Side-chain replacements in a minibinder against a DUF4240 protein

An isoleucine set among aspartates stands out in the binding site of this target, a DUF4240 domain-containing protein from Actinomycetes. Every structure and every effect on binding described here comes from a structure prediction model's assessment of the interface, not from measurement.

Target sequence: MDVDEFWAVVESAGAGLDKRTSDDGEAVAAALVTSLAGTSPERILEFQELFDQLHDALYRWDVWAAAYLIGGGCSDDSFIDFRAGVIALGREWYGRVLASPDGLADHPVVRQAAAEADDGALFAESVNYVASEAYEQVTGGDDDAFYEAMKARQHVAVGIDEARRPDMGEDFDFDDDDEMRSRLPRLAELFLNPSED

Starting binder, 82 residues: MKLTKEQRKKIALLSYLALKFGLTFEQFYELFSISTPEDYSKEDIKEVWELAKKGLNPESFSKKFRRRIRKIFYEYIFRRLR

Predicted starting complex, target first:
């Protein structure tokens, strides 16, 4: 599976949903599990390898700061879910976030979350589980079978040193509103200036 | 700074998984400390590691909690093993 096929799978799973105006991470995840479970164990593991690469590319302080603004805070655990949610948005939005996470201020789901004071936008936990769930369905394996299969592929697919320490860029204090307005001005405008009521 | 009850549960199950995959405490601590913004004391983490090594029963945790911790372990520990 190459990157073009990966994105075709992700975007096809979202095709039956209301595009660009509503992004239900649970519905996308369910559709992905169904799609991957119709393939082979090898294809599912290849999907996860590409997912991991794209997920790692979002492991940056500026992306975390965006998740912090949108979520009203963001733990290390929640940040896993946010990055999965960005992937679930599809190739175009993934590329826009990778270039500048402040661009999420243009996403209809993010704008609606700010207006409604909904702190759950883009935190798509279930998307993290789609490959493991599909793998268990097609193999009948136990809880560990997927992770053992992924471990067996590590020595073939990934360079050891480069997989270990992503460059996160410059850190800054997410509780410093002036720093957040400086680094993520458009998202800060939506989330640090709460709706009047 | 003491670990909260929830932090202790998380570290205990992460330690169990690390032990299952044959990691030493030093390998676990190095990978865990790199991937978290929190400044956890090594001594507090070691204490929880030793309790998990003594005999943690993973089935004492809910299925939802185990799945979430396996996600965290996969992201921050497993994928970064050497």
């Amino acid at each position: 599976m190459d990157v073009d096929e990966f994105w075709a799978v992700v975007e096809s799973a979202g095709a039956g949903l209301d595009k660009r105006t509503s992004d239900d991470g649970e519905a996308v995840a369910a559709a992905l599990v169904t799609s991957l479970a119709g393939t082979s164990p090898e294809r599912i593991l290849e999907f996860q390898e590409l997912f991991d690469q794209l997920h790692d590319a979002l492991y940056r302080w500026d992306v975390w700061a965006a998740a912090y603004l949108i979520g009203g805070g963001c733990s290390d655990d929640s940040f896993i879910d946010f990055r999965a949610g960005v992937i679930a948005l599809g190739r175009e939005w993934y590329g826009r976030v990778l270039a500048s996470p402040d661009g999420l201020a243009d996403h209809p789901v993010v704008r609606q979350a700010a207006a409604e004071a909904d702190d759950g936008a883009l935190f798509a936990e279930s998307v993290n589980y789609v490959a493991s769930e599909a793998y268990e369905q097609v193999t009948g394996g136990d809880d560990d079978a997927f992770y053992e299969a992924m471990k067996a592929r590590q020595h073939v697919a990934v360079g050891i040193d480069e997989a270990r320490r992503p460059d996160m860029g410059e850190d800054f204090d997410f509780d410093d509103d002036d720093e957040m307005r400086s680094r993520l001005p458009r998202l800060a405008e939506l989330f640090l200036n709460p709706s009047e009521d | 700074m003491k670990l909260t009850k929830e932090q202790r549960k998380k570290i205990a199950l992460l330690s169990y998984l690390a032990l299952k995959f044959g990691l030493t405490f030093e390998q676990f601590y190095e990978l865990f400390s790199i991937s978290t913004p929190e400044d956890y004391s090594k001594e507090d983490i070691k204490e929880v590691w030793e309790l998990a090594k003594k005999g943690l029963n993973p089935e004492s945790f809910s299925k939802k909690f185990r799945r979430r911790i396996r996600k965290i372990f996969y992201e921050y520990i497993f994928r970064r093993l050497r």

That isoleucine is target I80, and the binder meets it with helix 4. Each step applies one or more replacements to the incumbent, the best design so far.

1. Problem: How does R70K+I72F+R79M, all in helix 4, compare with the start? Solution: It scores about level, and the start remains the incumbent. Binder K70 keeps the salt bridge to target D144, while F72 lies against target D76 instead of D77. Binder M79 trades salt bridges to target D52 and D56 for contact with Q154, with no evident net cost in this combination.

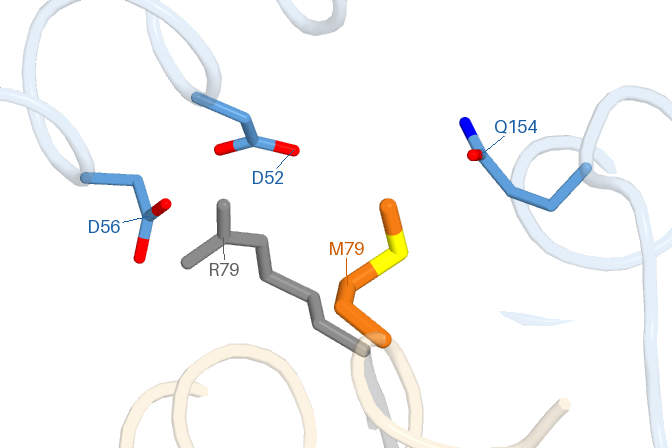
R79M beside target D52, D56 and Q154, with the old side chain gray, the new one orange and target residues blue. In every panel, a dashed line is a polar contact in that particular model; only those that persist from model to model count as bonds in the text.

2. Problem: What does R68N do in helix 4? Solution: The prediction hardly moves, and the incumbent stays. Arginine pairs with target D77, whereas asparagine only grazes E125 and Y129, so that salt bridge seems dispensable.

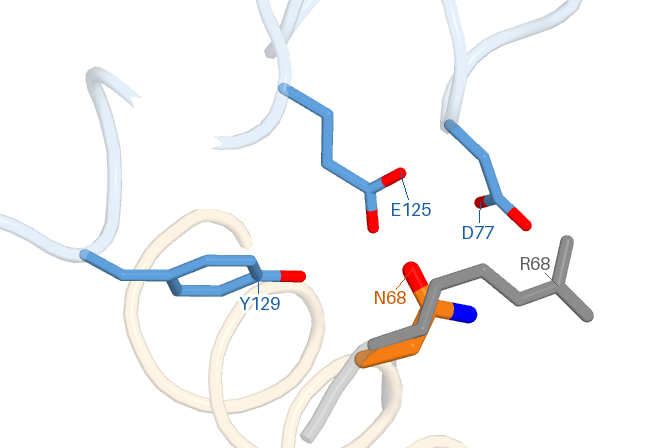
R68N with target D77, E125 and Y129.

3. Problem: How does F21V+R80A+R82M, spanning helix 1, helix 4 and the tail, fare? Solution: It comes out far behind in the prediction. The old side chains rest against target K151, R164 and P166, but the variant cannot be placed reliably, and no single replacement can be blamed.

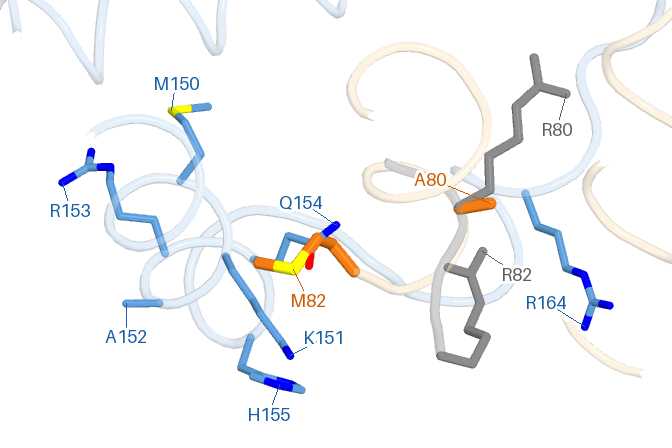
R82M and R80A laid onto the earlier design's pose, near target K151, Q154 and R164.

4. Problem: What follows from R82K alone, at the binder's last residue? Solution: The calculation has no real preference, so arginine stays. Contact with target R164 gives way to a faint brush with A157 and G159, suggesting that this contact matters little.

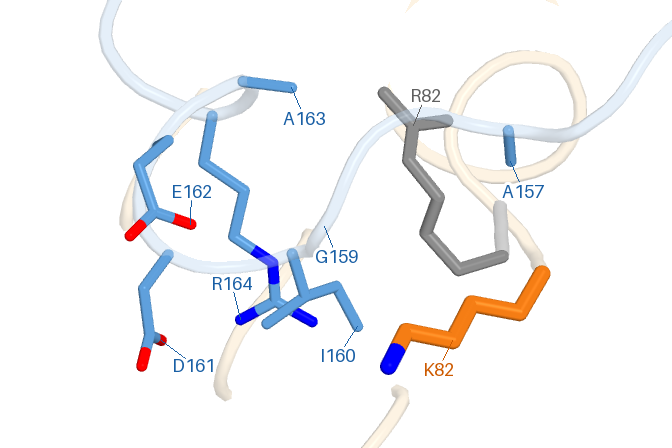
R82K with target A157, G159 and R164.

5. Problem: Where does R67K+Y74F+Y76W, in helix 4, rank? Solution: It roughly ties with the incumbent and is not kept. The pose shifts, binder K67 pairs with target E136 instead of E133, and binder W76 loses the tyrosine's hold on target Y59, D76 and I80. Binder F74 gives up the hydrogen bond to target D52 but keeps a ring against Y147 and M150.

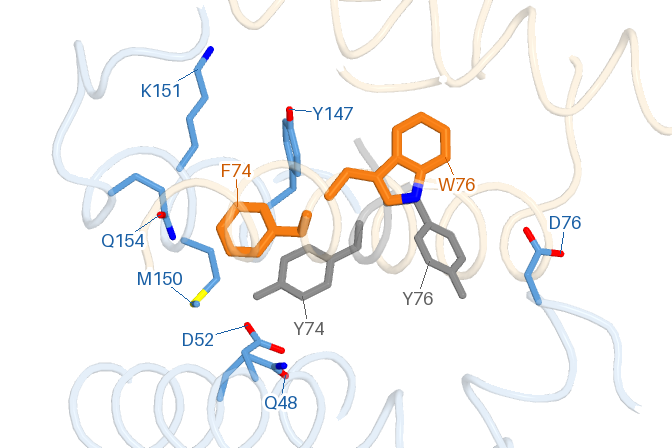
Y74F and Y76W with target D52, D76, Y147 and M150.

6. Problem: What is the effect of L31G in helix 2? Solution: Predicted binding is about the same, and leucine stays. Neither residue touches the target consistently in this design, which may explain the indifference.

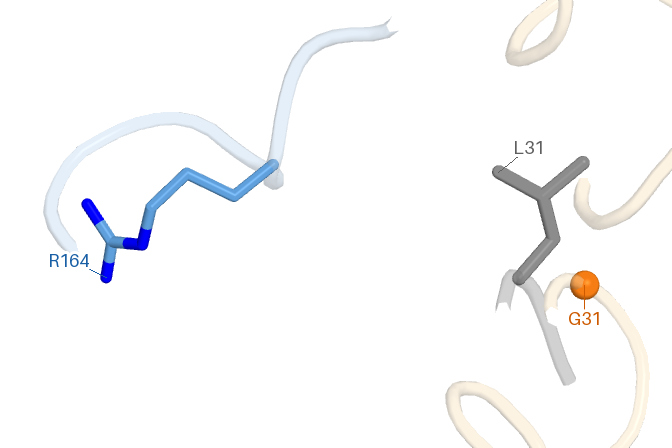
L31G with target R164.

7. Problem: How does Y74K, in helix 4, fare? Solution: It is strongly disfavored by the calculation. Tyrosine hydrogen-bonds to target D52 and lies against Y147 and M150, while the lysine variant finds no dependable pose. A flexible, charged chain is probably a poor substitute for a ring on that nonpolar patch.

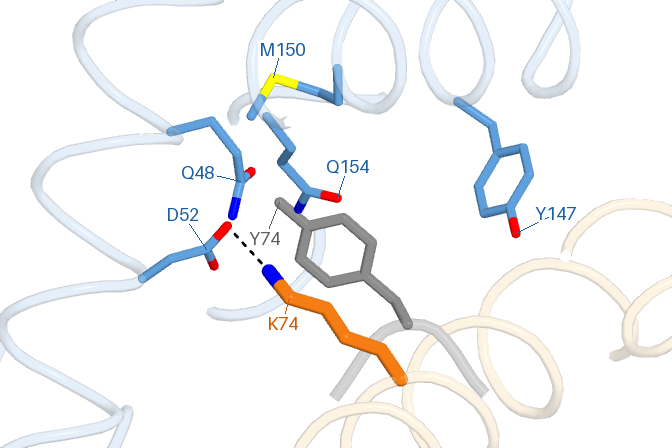
Y74K with target D52, Y147 and M150.

8. Problem: What about K71Y, a turn earlier in the same helix? Solution: It is predicted to bind better and becomes the incumbent. Lysine's salt bridges to target D77, D81 and E125 disappear, while tyrosine keeps the contacts with I80, N128 and Y129. Binder T36 also gains a hydrogen bond to target D76. A broad ring may cover this surface better, without the cost of partly burying a charge.

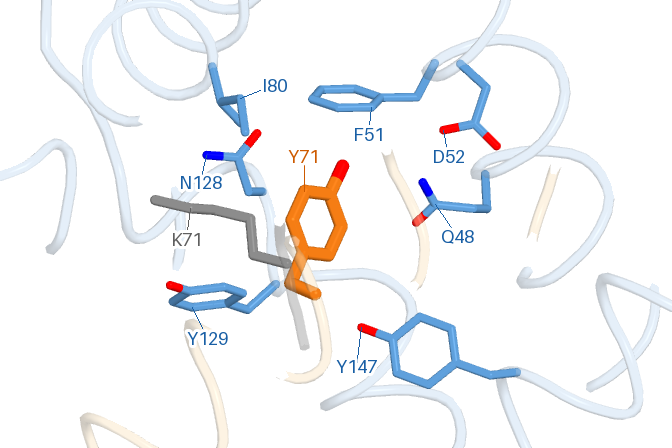
K71Y with target I80, N128, Y129 and Y147.

9. Problem: How does T36S+Y71R+Y76F, in a loop and helix 4, compare? Solution: It scores below the incumbent. Binder S36 retains the hydrogen bond to target D76, but binder F76 loses those to the target's D76 backbone and D77. Binder R71 leaves target I80 and pairs with D52. Either the lost ring at 71 or the lost hydroxyl at 76 could be responsible.

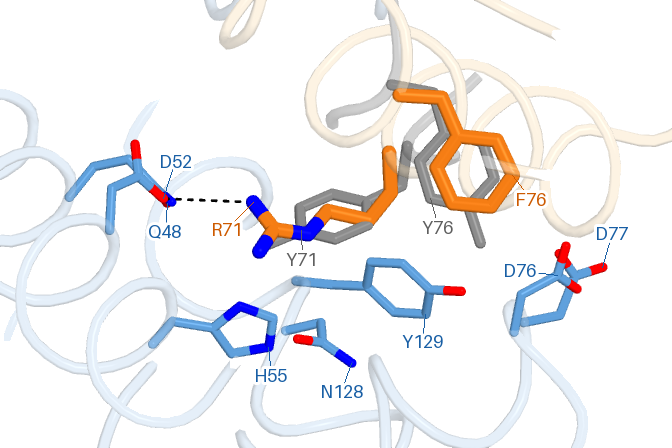
Y71R and Y76F with target D52, D76, D77, N128 and Y129.

10. Problem: What does Y74R do in helix 4? Solution: It is far inferior by the score. Arginine still reaches target Y147 and M150 and even forms a salt bridge with D52, although binder Y71 loses touch with target Y129. Charge pairing apparently cannot make up for the aromatic ring.

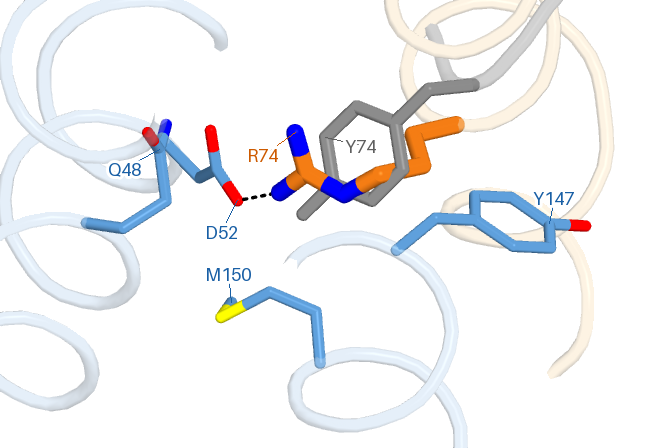
Y74R with target Q48, D52, Y147 and M150.

11. Problem: Where does R67L, in helix 4, rank? Solution: It comes out behind in the prediction. Leucine preserves the contact with target Y129 but not the salt bridge to E133, which points to a role for positive charge here.

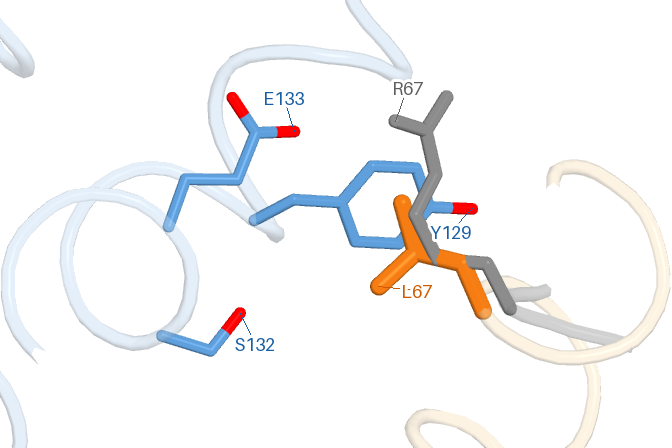
R67L with target Y129, S132 and E133.

12. Problem: What happens with R70T, one turn further along? Solution: The calculation disfavors it. Threonine still meets target Y147, but the salt bridge to D144 is gone. Lysine kept that bridge in the tie at step 1, so the charge is probably what counts.

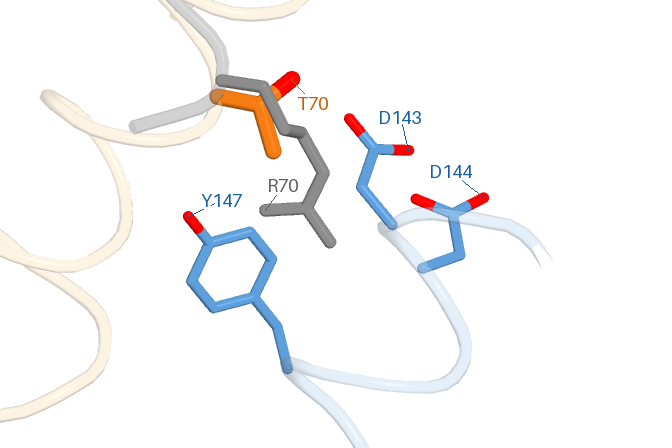
R70T with target D143, D144 and Y147.

13. Problem: How does Y74I+L81E+R82L, in helix 4 and the tail, fare? Solution: It is predicted to bind much worse. The pose shifts, and binder I74 keeps target Y147 but loses D52 and M150. The tail residues make slight contact at most, before or after, so the missing ring is the likeliest cause, though this step does not isolate it.

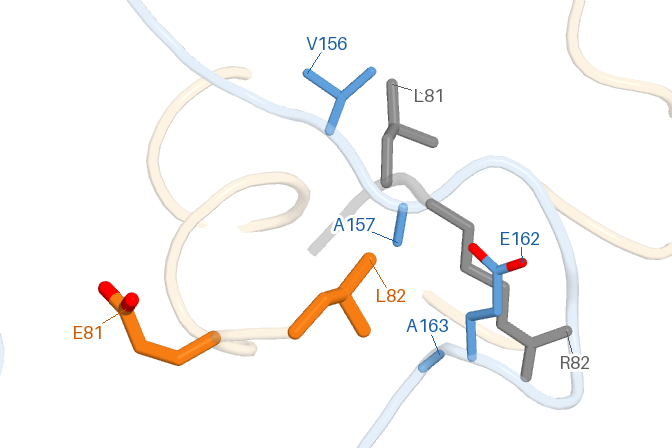
R82L and L81E near target V156, A157 and A163, with the old binder laid onto the new pose.

14. Problem: What is the effect of F21N in helix 1? Solution: It comes out ahead in the prediction and joins K71Y in the incumbent. Phenylalanine only skims target E148 and K151, and asparagine has no lasting partner on the target. The contacts do not explain the gain.

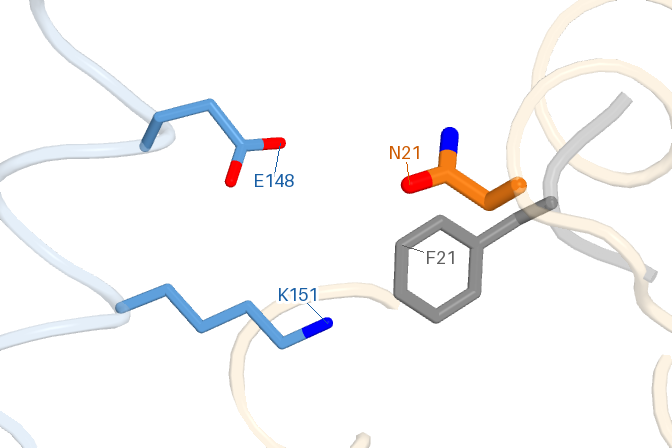
F21N with target E148 and K151.

15. Problem: What does the charge reversal E30K do in helix 2? Solution: It scores about even and is set aside. Glutamate has no regular target contact, whereas lysine hydrogen-bonds to the backbone of target I160 and D161. Meanwhile binder Y76 loses its hydrogen bond to target D77. New contacts need not add up to a better design.

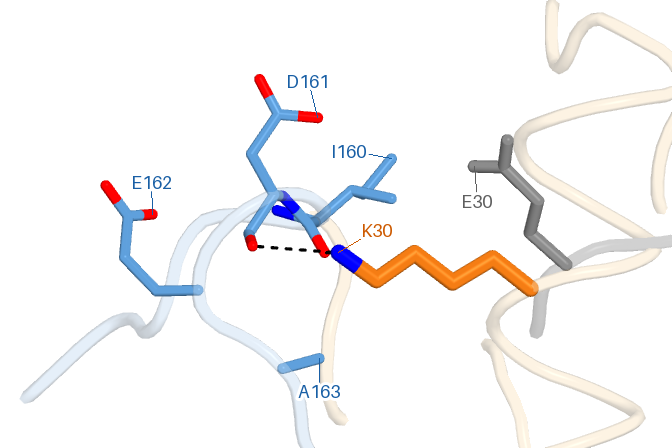
E30K with target I160, D161 and A163.

16. Problem: How does R79T, late in helix 4, compare? Solution: It is inferior by the score. Salt bridges to target D52 and D56 vanish, and threonine offers only a backbone hydrogen bond to target R164. Since methionine was tolerated within step 1, the cause may be threonine's short, branched shape, which suits helices poorly, more than the lost charge.

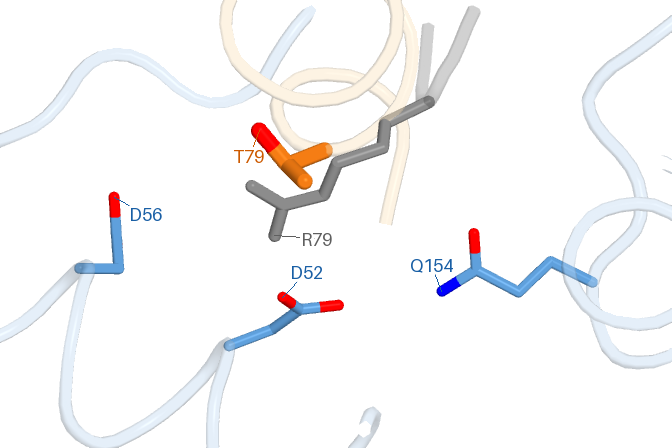
R79T with target D52, D56 and Q154.

17. Problem: Where does E30K+P37V+R67K, in helix 2, the following loop and helix 4, rank? Solution: It scores above the incumbent and takes its place. Where proline met only target W64, binder V37 touches both W61 and W64 and makes a backbone hydrogen bond to target D76, plausibly through the amide hydrogen that proline lacks. Binder K30 reaches target D161, and binder K67 keeps the bridge to target E133. E30K alone was neutral, which makes P37V an attractive explanation, but the credit belongs to the set.

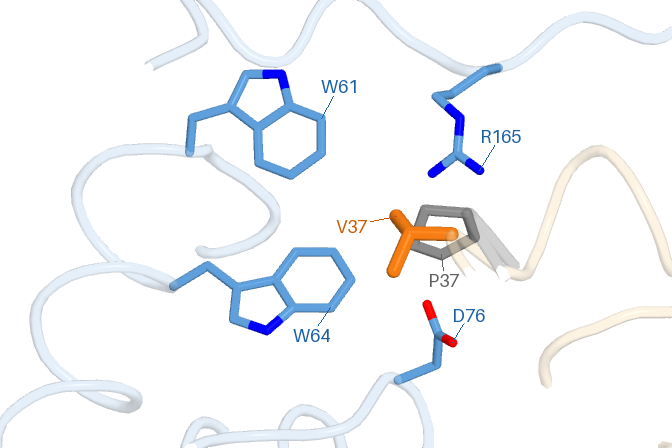
P37V with target W61, W64, D76 and R165.

18. Problem: What follows from E75L in helix 4? Solution: It is favored by the calculation and carried forward. Glutamate touches target I80 but sits close to the like charges of D52 and D56. Leucine keeps the nonpolar contact and presumably relieves the repulsion.

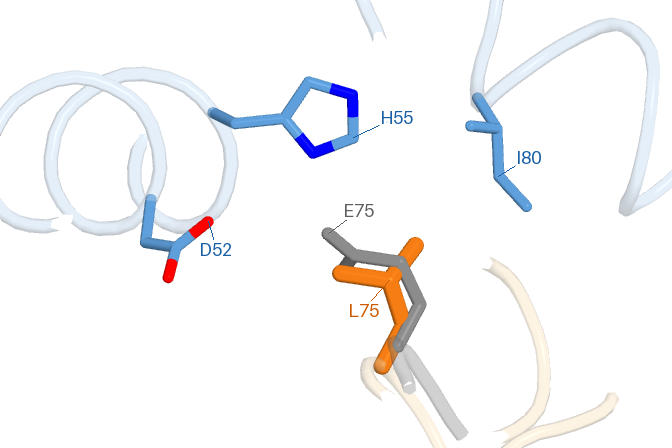
E75L with target D52, H55 and I80.

The best design overall carries F21N+E30K+P37V+R67K+K71Y+E75L and is predicted to bind far better than the start.

Final sequence: MKLTKEQRKKIALLSYLALKNGLTFEQFYKLFSISTVEDYSKEDIKEVWELAKKGLNPESFSKKFRKRIRYIFYLYIFRRLR

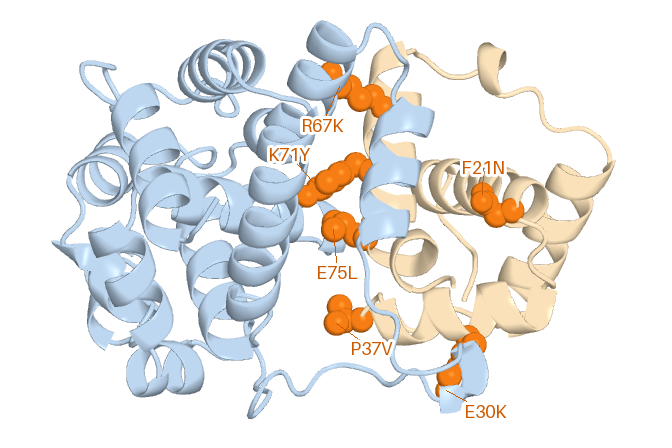
The final complex, with the target pale blue, the binder pale orange and side chains that differ from the start as orange spheres.

The predictions favor a binder whose helix 4 presents an uncharged center flanked by positive residues. In the center, they prefer an aromatic ring at binder position 74 against target Y147 and M150, tyrosine at 71 against target I80, N128 and Y129, and leucine at 75 beside target I80. On the flanks, they favor lysine or arginine at binder positions 67 and 70, facing target E133 and D144, and a long side chain such as arginine at 79, near target D56. Beyond that helix, they favor binder N21 and, as part of a set with K67, binder K30 near target I160 and binder V37 against the target's tryptophans.

The calculations argue against replacing the ring at binder position 74 with a charged or aliphatic chain, removing the positive charge at 67 or 70, putting threonine at 79, or leaving glutamate at 75. Acidic as this site is, a salt bridge is not predicted to substitute for a well-placed ring.